# Fitting an antibody to ATG12, one substitution at a time

How do you cover an oily patch of protein while satisfying the polar groups around it? This site on the ubiquitin-like protein ATG12, from Cryptococcus neoformans, poses that problem. Hydrophobic side chains lie between a helix and a strand, bordered by glutamines, charged residues and an N-terminal loop.

Target sequence: MATTTPPLDRLSPAQAQPAVVVRFKSIGSAPIMKNNVFKATAGHKFQAVIMFLRQQLGMKKEDSLFTYINAAFAPAPDDTVGSLYKSFGTEGHLIVNYSNTQAWG

The binder is an antibody Fv with a heavy chain (HC) and a light chain (LC).

Starting sequences: VH: EVTLKESGPALVKPTQTLTLTCTFSGFSANDIEFQVGWIRQPPGKALEWLANINAGDNKYYNPSLKNRLTISKDTSKNQVVLTMTNMDPVDTATYYCARWTLLGIYVWGQGTMVTVSS VL: DIQMTQSPSSLSASVGDRVTITCLASEDIDNFLAWYQQKPGKAPKLLIYAADTLESGVPSRFSGSGSGTDYTLTISSLQPEDFATYYCQQNDDKSRTFGGGTKVEIK

Structure prediction before any mutation:
Amino acid sequence: MATTTPPLDRLSPAQAQPAVVVRFKSIGSAPIMKNNVFKATAGHKFQAVIMFLRQQLGMKKEDSLFTYINAAFAPAPDDTVGSLYKSFGTEGHLIVNYSNTQAWG
Amino acid sequence: EVTLKESGPALVKPTQTLTLTCTFSGFSANDIEFQVGWIRQPPGKALEWLANINAGDNKYYNPSLKNRLTISKDTSKNQVVLTMTNMDPVDTATYYCARWTLLGIYVWGQGTMVTVSS
Amino acid sequence: DIQMTQSPSSLSASVGDRVTITCLASEDIDNFLAWYQQKPGKAPKLLIYAADTLESGVPSRFSGSGSGTDYTLTISSLQPEDFATYYCQQNDDKSRTFGGGTKVEIK
Repeated sequence: MATTTPPLDRLSPAQAQPAVVVRFKSIGSAPIMKNNVFKATAGHKFQAVIMFLRQQLGMKKEDSLFTYINAAFAPAPDDTVGSLYKSFGTEGHLIVNYSNTQAWG
Repeated sequence: EVTLKESGPALVKPTQTLTLTCTFSGFSANDIEFQVGWIRQPPGKALEWLANINAGDNKYYNPSLKNRLTISKDTSKNQVVLTMTNMDPVDTATYYCARWTLLGIYVWGQGTMVTVSS
Repeated sequence: DIQMTQSPSSLSASVGDRVTITCLASEDIDNFLAWYQQKPGKAPKLLIYAADTLESGVPSRFSGSGSGTDYTLTISSLQPEDFATYYCQQNDDKSRTFGGGTKVEIK
């Protein structure tokens, strides 16, 4: 969390994007979220998803969070939610796995 | 266009509970970037943060007022509600509803003046 | 909780002056700091977020700097519309504390 990001909730007419339905799934010992389905703006960066997860999990700045799609692909913060949905979406959802520990085997 | 509007009583007696409603439009309470909160400002004095709520129903309170505050949201009505118990004349202030990012407050409501007196 | 000490509490300046306002946090806030401008009878307006990043539509004469516990708002050449009260605010997940404000008045 060393770098600043622009306001994530600001939209311009040229950048308006539909919402993507995001479903969160805990892996290993990570806490299960009571409500695990939300909306995310397709044109926004995956960083918004990471920041939201950290809030939901009550994480300190130094705590590690790992996110995966299809158990193997780790999205970059700069990937857009829309491009991730197009590449990996299933049954109308983008499924984001999250963990407190790295899943690299 | 993003808007927020505060509503509630203009006059409250000491010891009563204040209930304020923020009605918003232009964004969704189910969006991961949703964050709405309350700030107050006594006449001629500094801004004071009160409480925030996000899409996941995480709630954050000013520690000095935590025992007096409750924040909640009604997603179907696009409303965020603040209650503050045991009102006192020192709580006389303009109360603002605002849309937050993690980096700051992007949009403010117009504010509503609440006077606490007998 | 985090205390924000803002100074000065007021200042008088002329159009064209360079104005500097400081904000001290009681602990390291890692650049999670915003600056707001407020004119009488109106809601505050965001000027700067993340300590040094200018909000869209804010004139370039405004700038922010600092790190750790020490932060500064600078107006390089004060304009008539800049006479207002300015607030700093730290923004982390646990608390959101405003400074006491700095009233900038015409000399």

Numbering runs sequentially along each chain and follows no antibody scheme. All structures and binding changes here come from computation, not laboratory measurement. Each step modifies the baseline, meaning the best design so far, and is compared with it.

## Step 1: LC Phe32Ile

Is LC Phe32Ile an improvement on the starting design?

Prediction: Yes, a slight one.

Neither the aromatic ring nor the smaller, branched isoleucine makes steady contact with the target from this CDR-L1 position, so the contacts leave the gain unexplained. LC Ile32 enters the baseline.

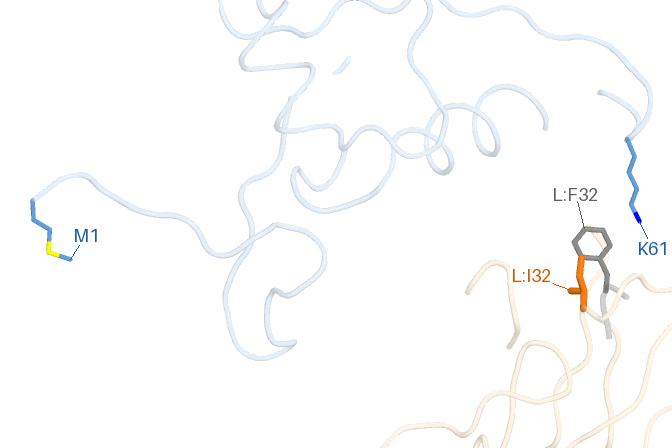
LC Phe32Ile is shown with target Met1 and Lys61, with the old side chain gray, the new one orange and target residues blue. These views use one predicted model apiece and draw its polar contacts as dashes; some don't hold up in repeat predictions, and the text doesn't count them.

## Step 2: HC Gly56Ser

Does HC Gly56Ser reduce the binder's hold on the target?

Prediction: Yes, the modelled hold is greatly reduced.

This CDR-H2 glycine hydrogen-bonds through its backbone to target Gln56. With serine, no reliable binding arrangement emerges. The loop may depend on a backbone shape that glycine adopts more easily than other residues. Glycine stays.

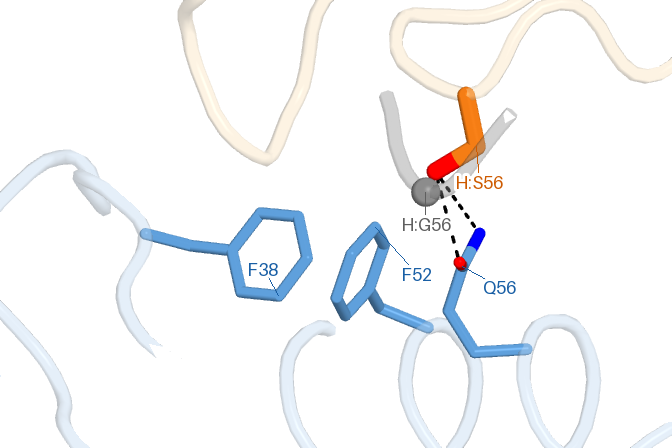
HC Gly56Ser is shown with target Phe38, Phe52 and Gln56.

## Step 3: HC Ala55Tyr

Is the effect of HC Ala55Tyr on predicted affinity positive, negative or null?

Prediction: Strongly negative.

Alanine, also in CDR-H2, rests its methyl group against target Phe38. The tyrosine variant cannot be placed confidently on the target, perhaps because a large ring overfills that space. The baseline keeps alanine.

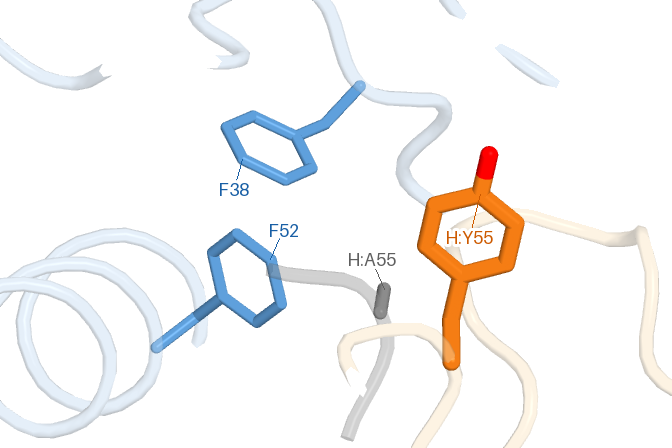
HC Ala55Tyr is shown with target Phe38 and Phe52.

## Step 4: HC Leu103Ser

True or false: HC Leu103Ser would cost some binding?

Prediction: False; computed binding rises slightly.

This CDR-H3 leucine touches target Pro6 in the starting design but has no steady partner in the current baseline. Serine has none either. The binder shifts its position, but no direct contact accounts for the gain. Serine is carried forward.

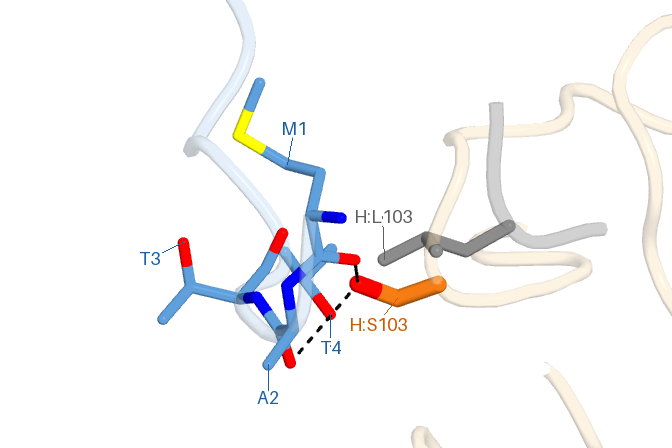
HC Leu103Ser is shown with target Met1, Ala2, Thr3 and Thr4.

## Step 5: LC Ile32Tyr

Does LC Ile32Tyr improve on the baseline?

Prediction: No, it is a step backward.

Where isoleucine has no lasting contact, tyrosine lies against target Thr5 and Leu8 and hydrogen-bonds to the backbone of target Pro6. The binder shifts, bringing HC Tyr60 onto target Gln55 and HC Arg99 onto target Ala14. These additions do not explain the decline, a reminder that extra contacts need not help. Isoleucine stays.

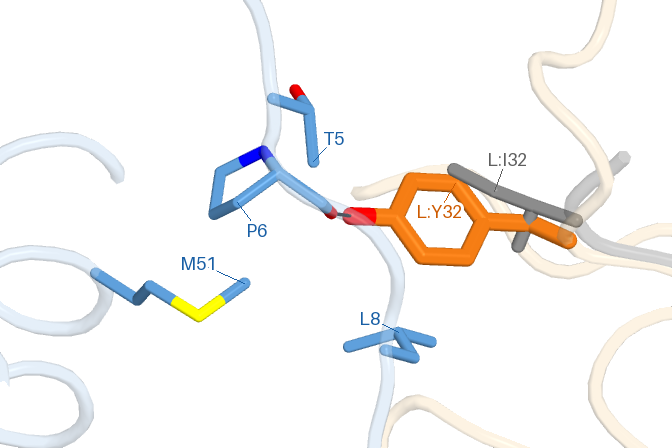
LC Ile32Tyr is shown with target Thr5, Pro6, Leu8 and Met51, with the old binder laid onto the new pose.

## Step 6: HC Leu102Lys

Does HC Leu102Lys loosen the binder's hold?

Prediction: Yes, the expected hold is weaker.

This CDR-H3 leucine sits against Met51 on the target helix. Lysine gives that up and makes a backbone hydrogen bond to target Asp9. In the shifted complex, HC Ile32 loses target Phe38, while HC Glu33 loses its bond to target His44 and approaches the like-charged Asp9. A charged side chain probably suits this hydrophobic surface poorly, and leucine remains.

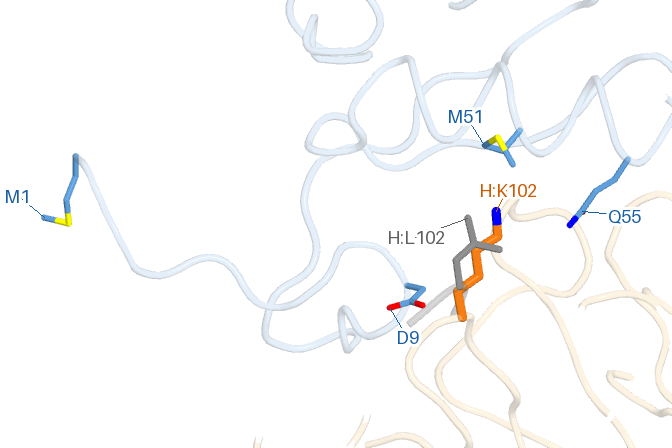
HC Leu102Lys is shown with target Met1, Asp9, Met51 and Gln55.

## Step 7: HC Ile32Leu, HC Arg99Phe and LC Tyr49Val

Is the joint effect of HC Ile32Leu, HC Arg99Phe and LC Tyr49Val on computed affinity positive, negative or null?

Prediction: Negative.

HC Ile32, in CDR-H1, nestles among target Phe38, Ala40, Ala48, Val49 and Phe52, and forms a backbone-to-backbone hydrogen bond with target Lys39. Leucine, which branches farther from the backbone, keeps all of these except Phe38. The CDR-H3 and LC framework positions lack steady contacts before and after. Poorer packing is plausible, but the binder also shifts and no single substitution can be blamed. None is kept.

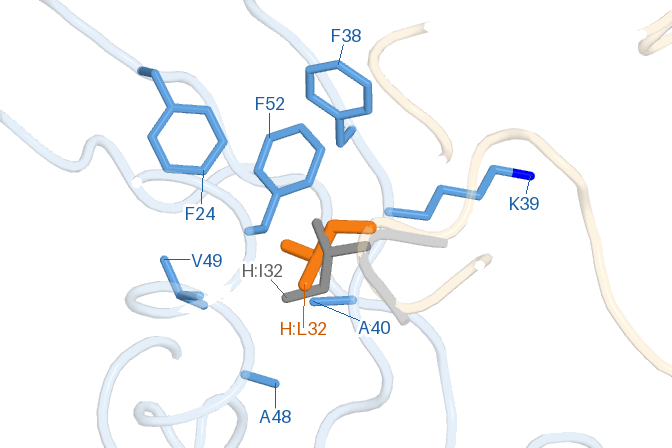
HC Ile32Leu is shown with target Phe24, Phe38, Lys39, Ala40, Ala48, Val49 and Phe52.

## Step 8: HC Asn30Asp

True or false: HC Asn30Asp would sacrifice some binding?

Prediction: False; modelled binding is about the same.

Aspartate preserves this CDR-H1 residue's backbone bond to target Lys39 and adds packing and a salt bridge with it. Meanwhile, a shift puts HC Glu33 near target Asp9. That repulsion may offset the attraction, or the salt bridge may be worth little in water. Asparagine stays.

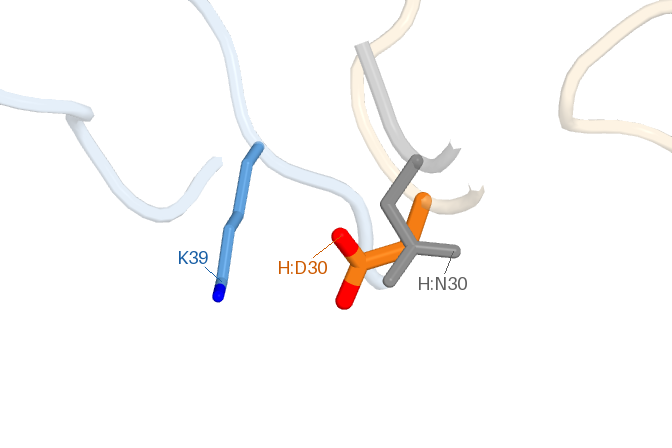
HC Asn30Asp is shown with target Lys39.

## Step 9: HC Glu33Trp

Would you expect HC Glu33Trp to improve on the baseline?

Prediction: No, it is a large step backward.

This CDR-H1 glutamate hydrogen-bonds to target His44 and lies against both it and target Ala48. Tryptophan leaves no dependable model of the complex. Its bulk, the loss of the hydrogen-bonding carboxylate, or both could be responsible. Glutamate is retained.

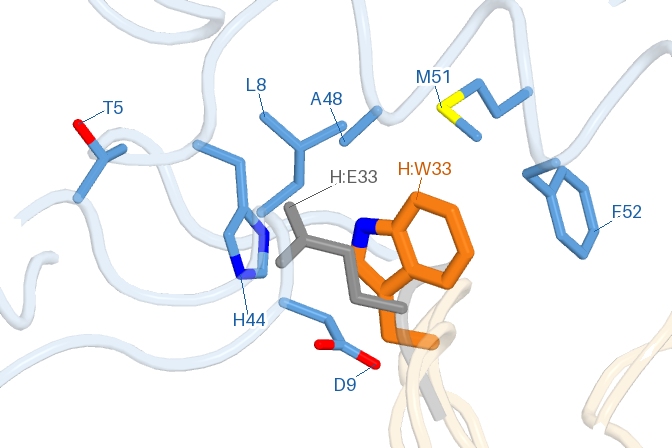
HC Glu33Trp is shown with target residues including Leu8, Asp9, His44 and Ala48.

## Step 10: HC Asp31Glu, HC Ile32Val and HC Leu102Tyr

Do HC Asp31Glu, HC Ile32Val and HC Leu102Tyr together reduce the hold?

Prediction: No, the computed hold is essentially unaffected.

Lengthening the acid at HC position 31 trades a hydrogen bond to target Thr41 for contact with target Lys39. Valine keeps isoleucine's contacts apart from target Ala48. Tyrosine retains target Met51 and adds hydrogen bonds involving target Asp9 and the backbone of target Phe52. Gains and losses may cancel as the binder shifts, or each may be small. The baseline stands.

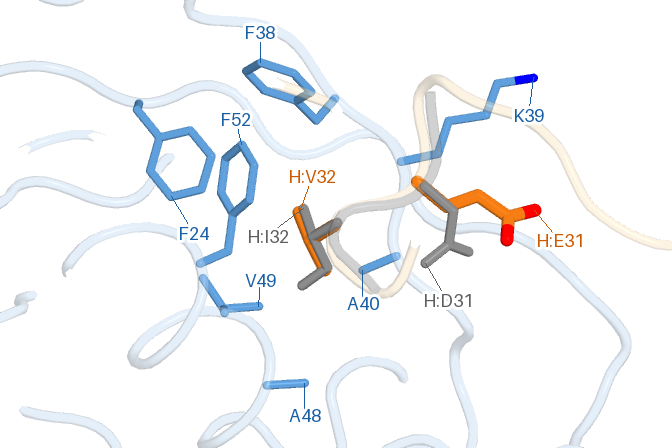
HC Ile32Val and HC Asp31Glu are shown with target residues including Phe38, Lys39, Ala48 and Phe52.

## Step 11: HC Tyr60Leu

Is the effect of HC Tyr60Leu on expected affinity positive, negative or null?

Prediction: Roughly null.

This CDR-H2 tyrosine only grazes target Gln55, and leucine has no stable contact, so there is probably little to lose. A shift adds contacts elsewhere, including a salt bridge from HC Arg99 to target Asp9, without net benefit. Tyrosine stays.

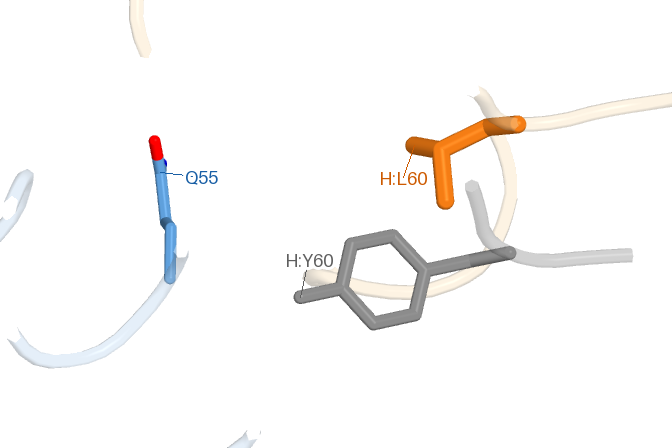
HC Tyr60Leu is shown with target Gln55.

## Step 12: HC Asn54Gly, HC Leu102Phe and LC Ile32Tyr

True or false: combining HC Asn54Gly, HC Leu102Phe and LC Ile32Tyr would cost binding?

Prediction: False; modelled binding gains slightly.

Glycine removes a CDR-H2 hydrogen bond to target Gln55. Where leucine meets only target Met51, phenylalanine spreads across target Leu8, Ala48, Met51, Phe52 and Gln55. Tyrosine, unlike isoleucine, reaches target Pro7 and bonds to the backbone of target Pro6.

Broader coverage of the helix is an appealing explanation, but the binder shifts and phenylalanine is not tested alone. The same tyrosine hurts in step 5, so its companions seem to outweigh or alter its effect. All three join the baseline.

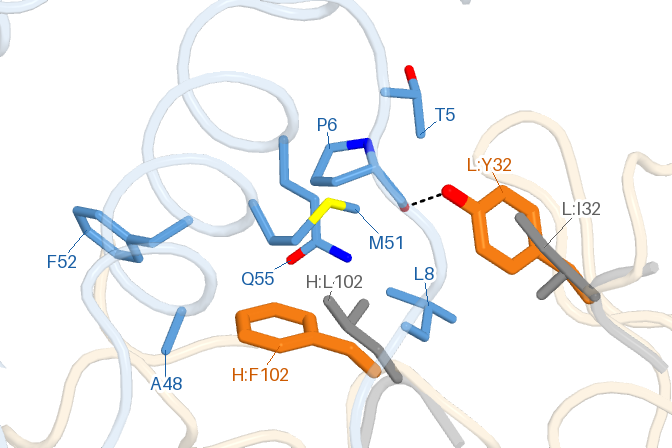
HC Leu102Phe and LC Ile32Tyr are shown with target residues including Pro6, Leu8, Met51 and Phe52, with the old binder laid onto the new pose.

## Step 13: LC Glu55Gln

Is LC Glu55Gln an improvement on the baseline?

Prediction: Yes, a small one.

This CDR-L2 glutamate forms a salt bridge with target Arg10, whereas neutral glutamine merely brushes target Ser12. The contacts do not explain the gain, although the charge pair may fail to repay the cost of shedding water. Glutamine is carried forward.

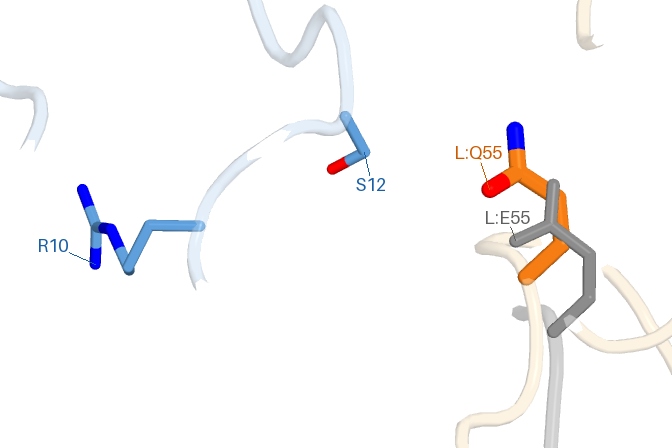
LC Glu55Gln is shown with target Arg10 and Ser12.

## Step 14: HC Ile32Val

Does HC Ile32Val alone weaken the hold?

Prediction: No, the modelled hold hardly changes.

Isoleucine's hydrophobic pocket now includes target Phe24. Valine touches all the same residues and keeps the backbone bond to target Lys39. Both side chains branch next to the backbone, which may let them fit similarly. Elsewhere, HC Asp31 gains a bond to target Thr41 and HC Phe102 loses target Phe52. Isoleucine stays.

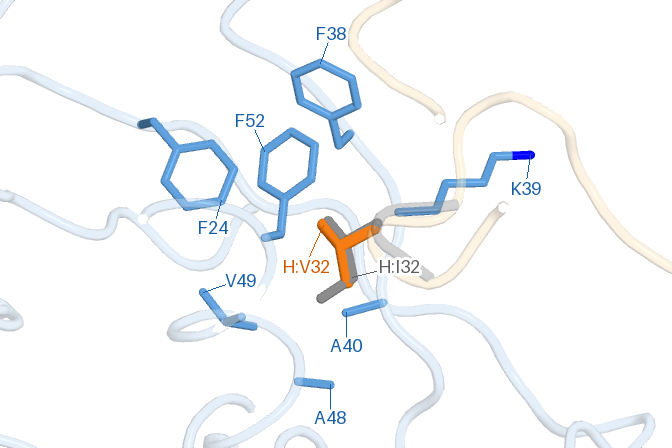
HC Ile32Val is shown with target Phe24, Phe38, Lys39, Ala40, Ala48, Val49 and Phe52.

## Step 15: HC Ile32Asn, HC Tyr106Glu and LC Asn91Ile

Is the combined effect of HC Ile32Asn, HC Tyr106Glu and LC Asn91Ile on predicted affinity positive, negative or null?

Prediction: Strongly negative.

The binder docks differently. HC Asn32 loses most of the pocket and the bond to target Lys39, lying instead by target Asn35, Val37 and Phe38. HC position 106, in CDR-H3, moves from target Pro13 to His44. LC position 91, in CDR-L3, gains a backbone bond to target Gln55 where it had no partner. A polar amide likely suits the oily pocket badly, though the other substitutions may contribute. None is kept.

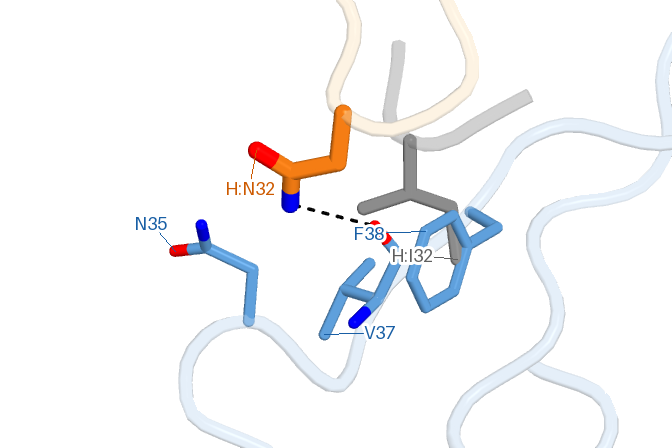
HC Ile32Asn is shown with target Asn35, Val37 and Phe38, with the old binder laid onto the new pose.

## Step 16: HC Gly56Thr

True or false: HC Gly56Thr would cost some binding?

Prediction: True; computed binding falls.

Glycine now lightly touches target Phe38, Phe52 and Gln56. Threonine presses against them and hydrogen-bonds to Gln56, but the binder shifts, separating HC Ala55 from target Phe38 and HC Phe102 from target Gln55. The smaller serine causes a larger drop on an earlier baseline, so backbone shape may matter more than bulk. Glycine stays.

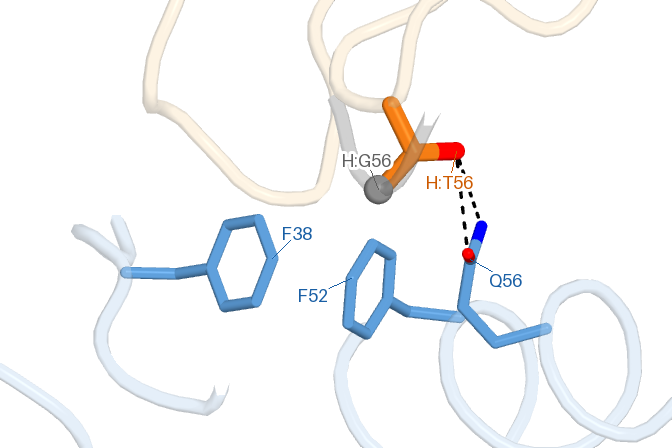
HC Gly56Thr is shown with target Phe38, Phe52 and Gln56.

## What this target wants from a binder

The best design comes from step 13 and carries HC Asn54Gly, HC Leu102Phe, HC Leu103Ser, LC Phe32Tyr and LC Glu55Gln. Each accepted step is slight, yet the result is predicted to be far better than the start, with moderate confidence in its interface.

Final sequences: VH: EVTLKESGPALVKPTQTLTLTCTFSGFSANDIEFQVGWIRQPPGKALEWLANIGAGDNKYYNPSLKNRLTISKDTSKNQVVLTMTNMDPVDTATYYCARWTFSGIYVWGQGTMVTVSS VL: DIQMTQSPSSLSASVGDRVTITCLASEDIDNYLAWYQQKPGKAPKLLIYAADTLQSGVPSRFSGSGSGTDYTLTISSLQPEDFATYYCQQNDDKSRTFGGGTKVEIK

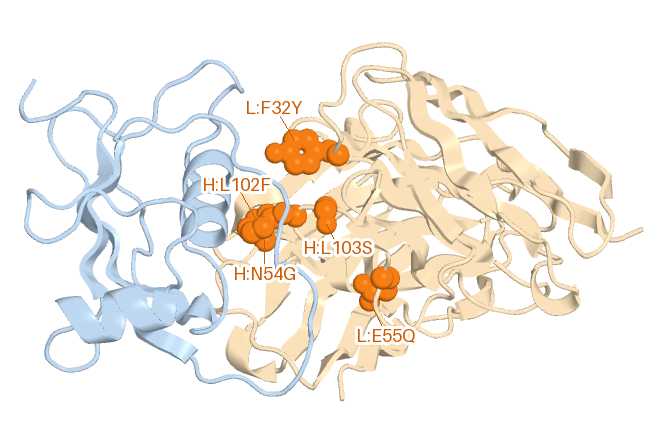
The final complex shows the target in pale blue and the binder in pale orange, with side chains that differ from the start as orange spheres.

The predictions favor isoleucine or valine at HC position 32, in the pocket between the target's strands and helix, with the backbones of HC residues 30 and 32 bonded to target Lys39. They also favor a hydrophobic residue at HC position 102, where the best design lays phenylalanine across the helix.

Around this core, they favor HC Glu33 beside target His44, a small HC Ala55 against target Phe38, and glycine at HC position 56. In the final model, LC Tyr32 meets target Leu8 and Met51, although it is favored only in combination, and LC Asp92 pairs with target Lys61, a contact no step tests.

The predictions argue against large rings at HC positions 33 and 55, serine or threonine at HC 56, lysine at HC 102 and probably a polar residue at HC 32. They favor preserving the hydrophobic fit over collecting salt bridges around its edge.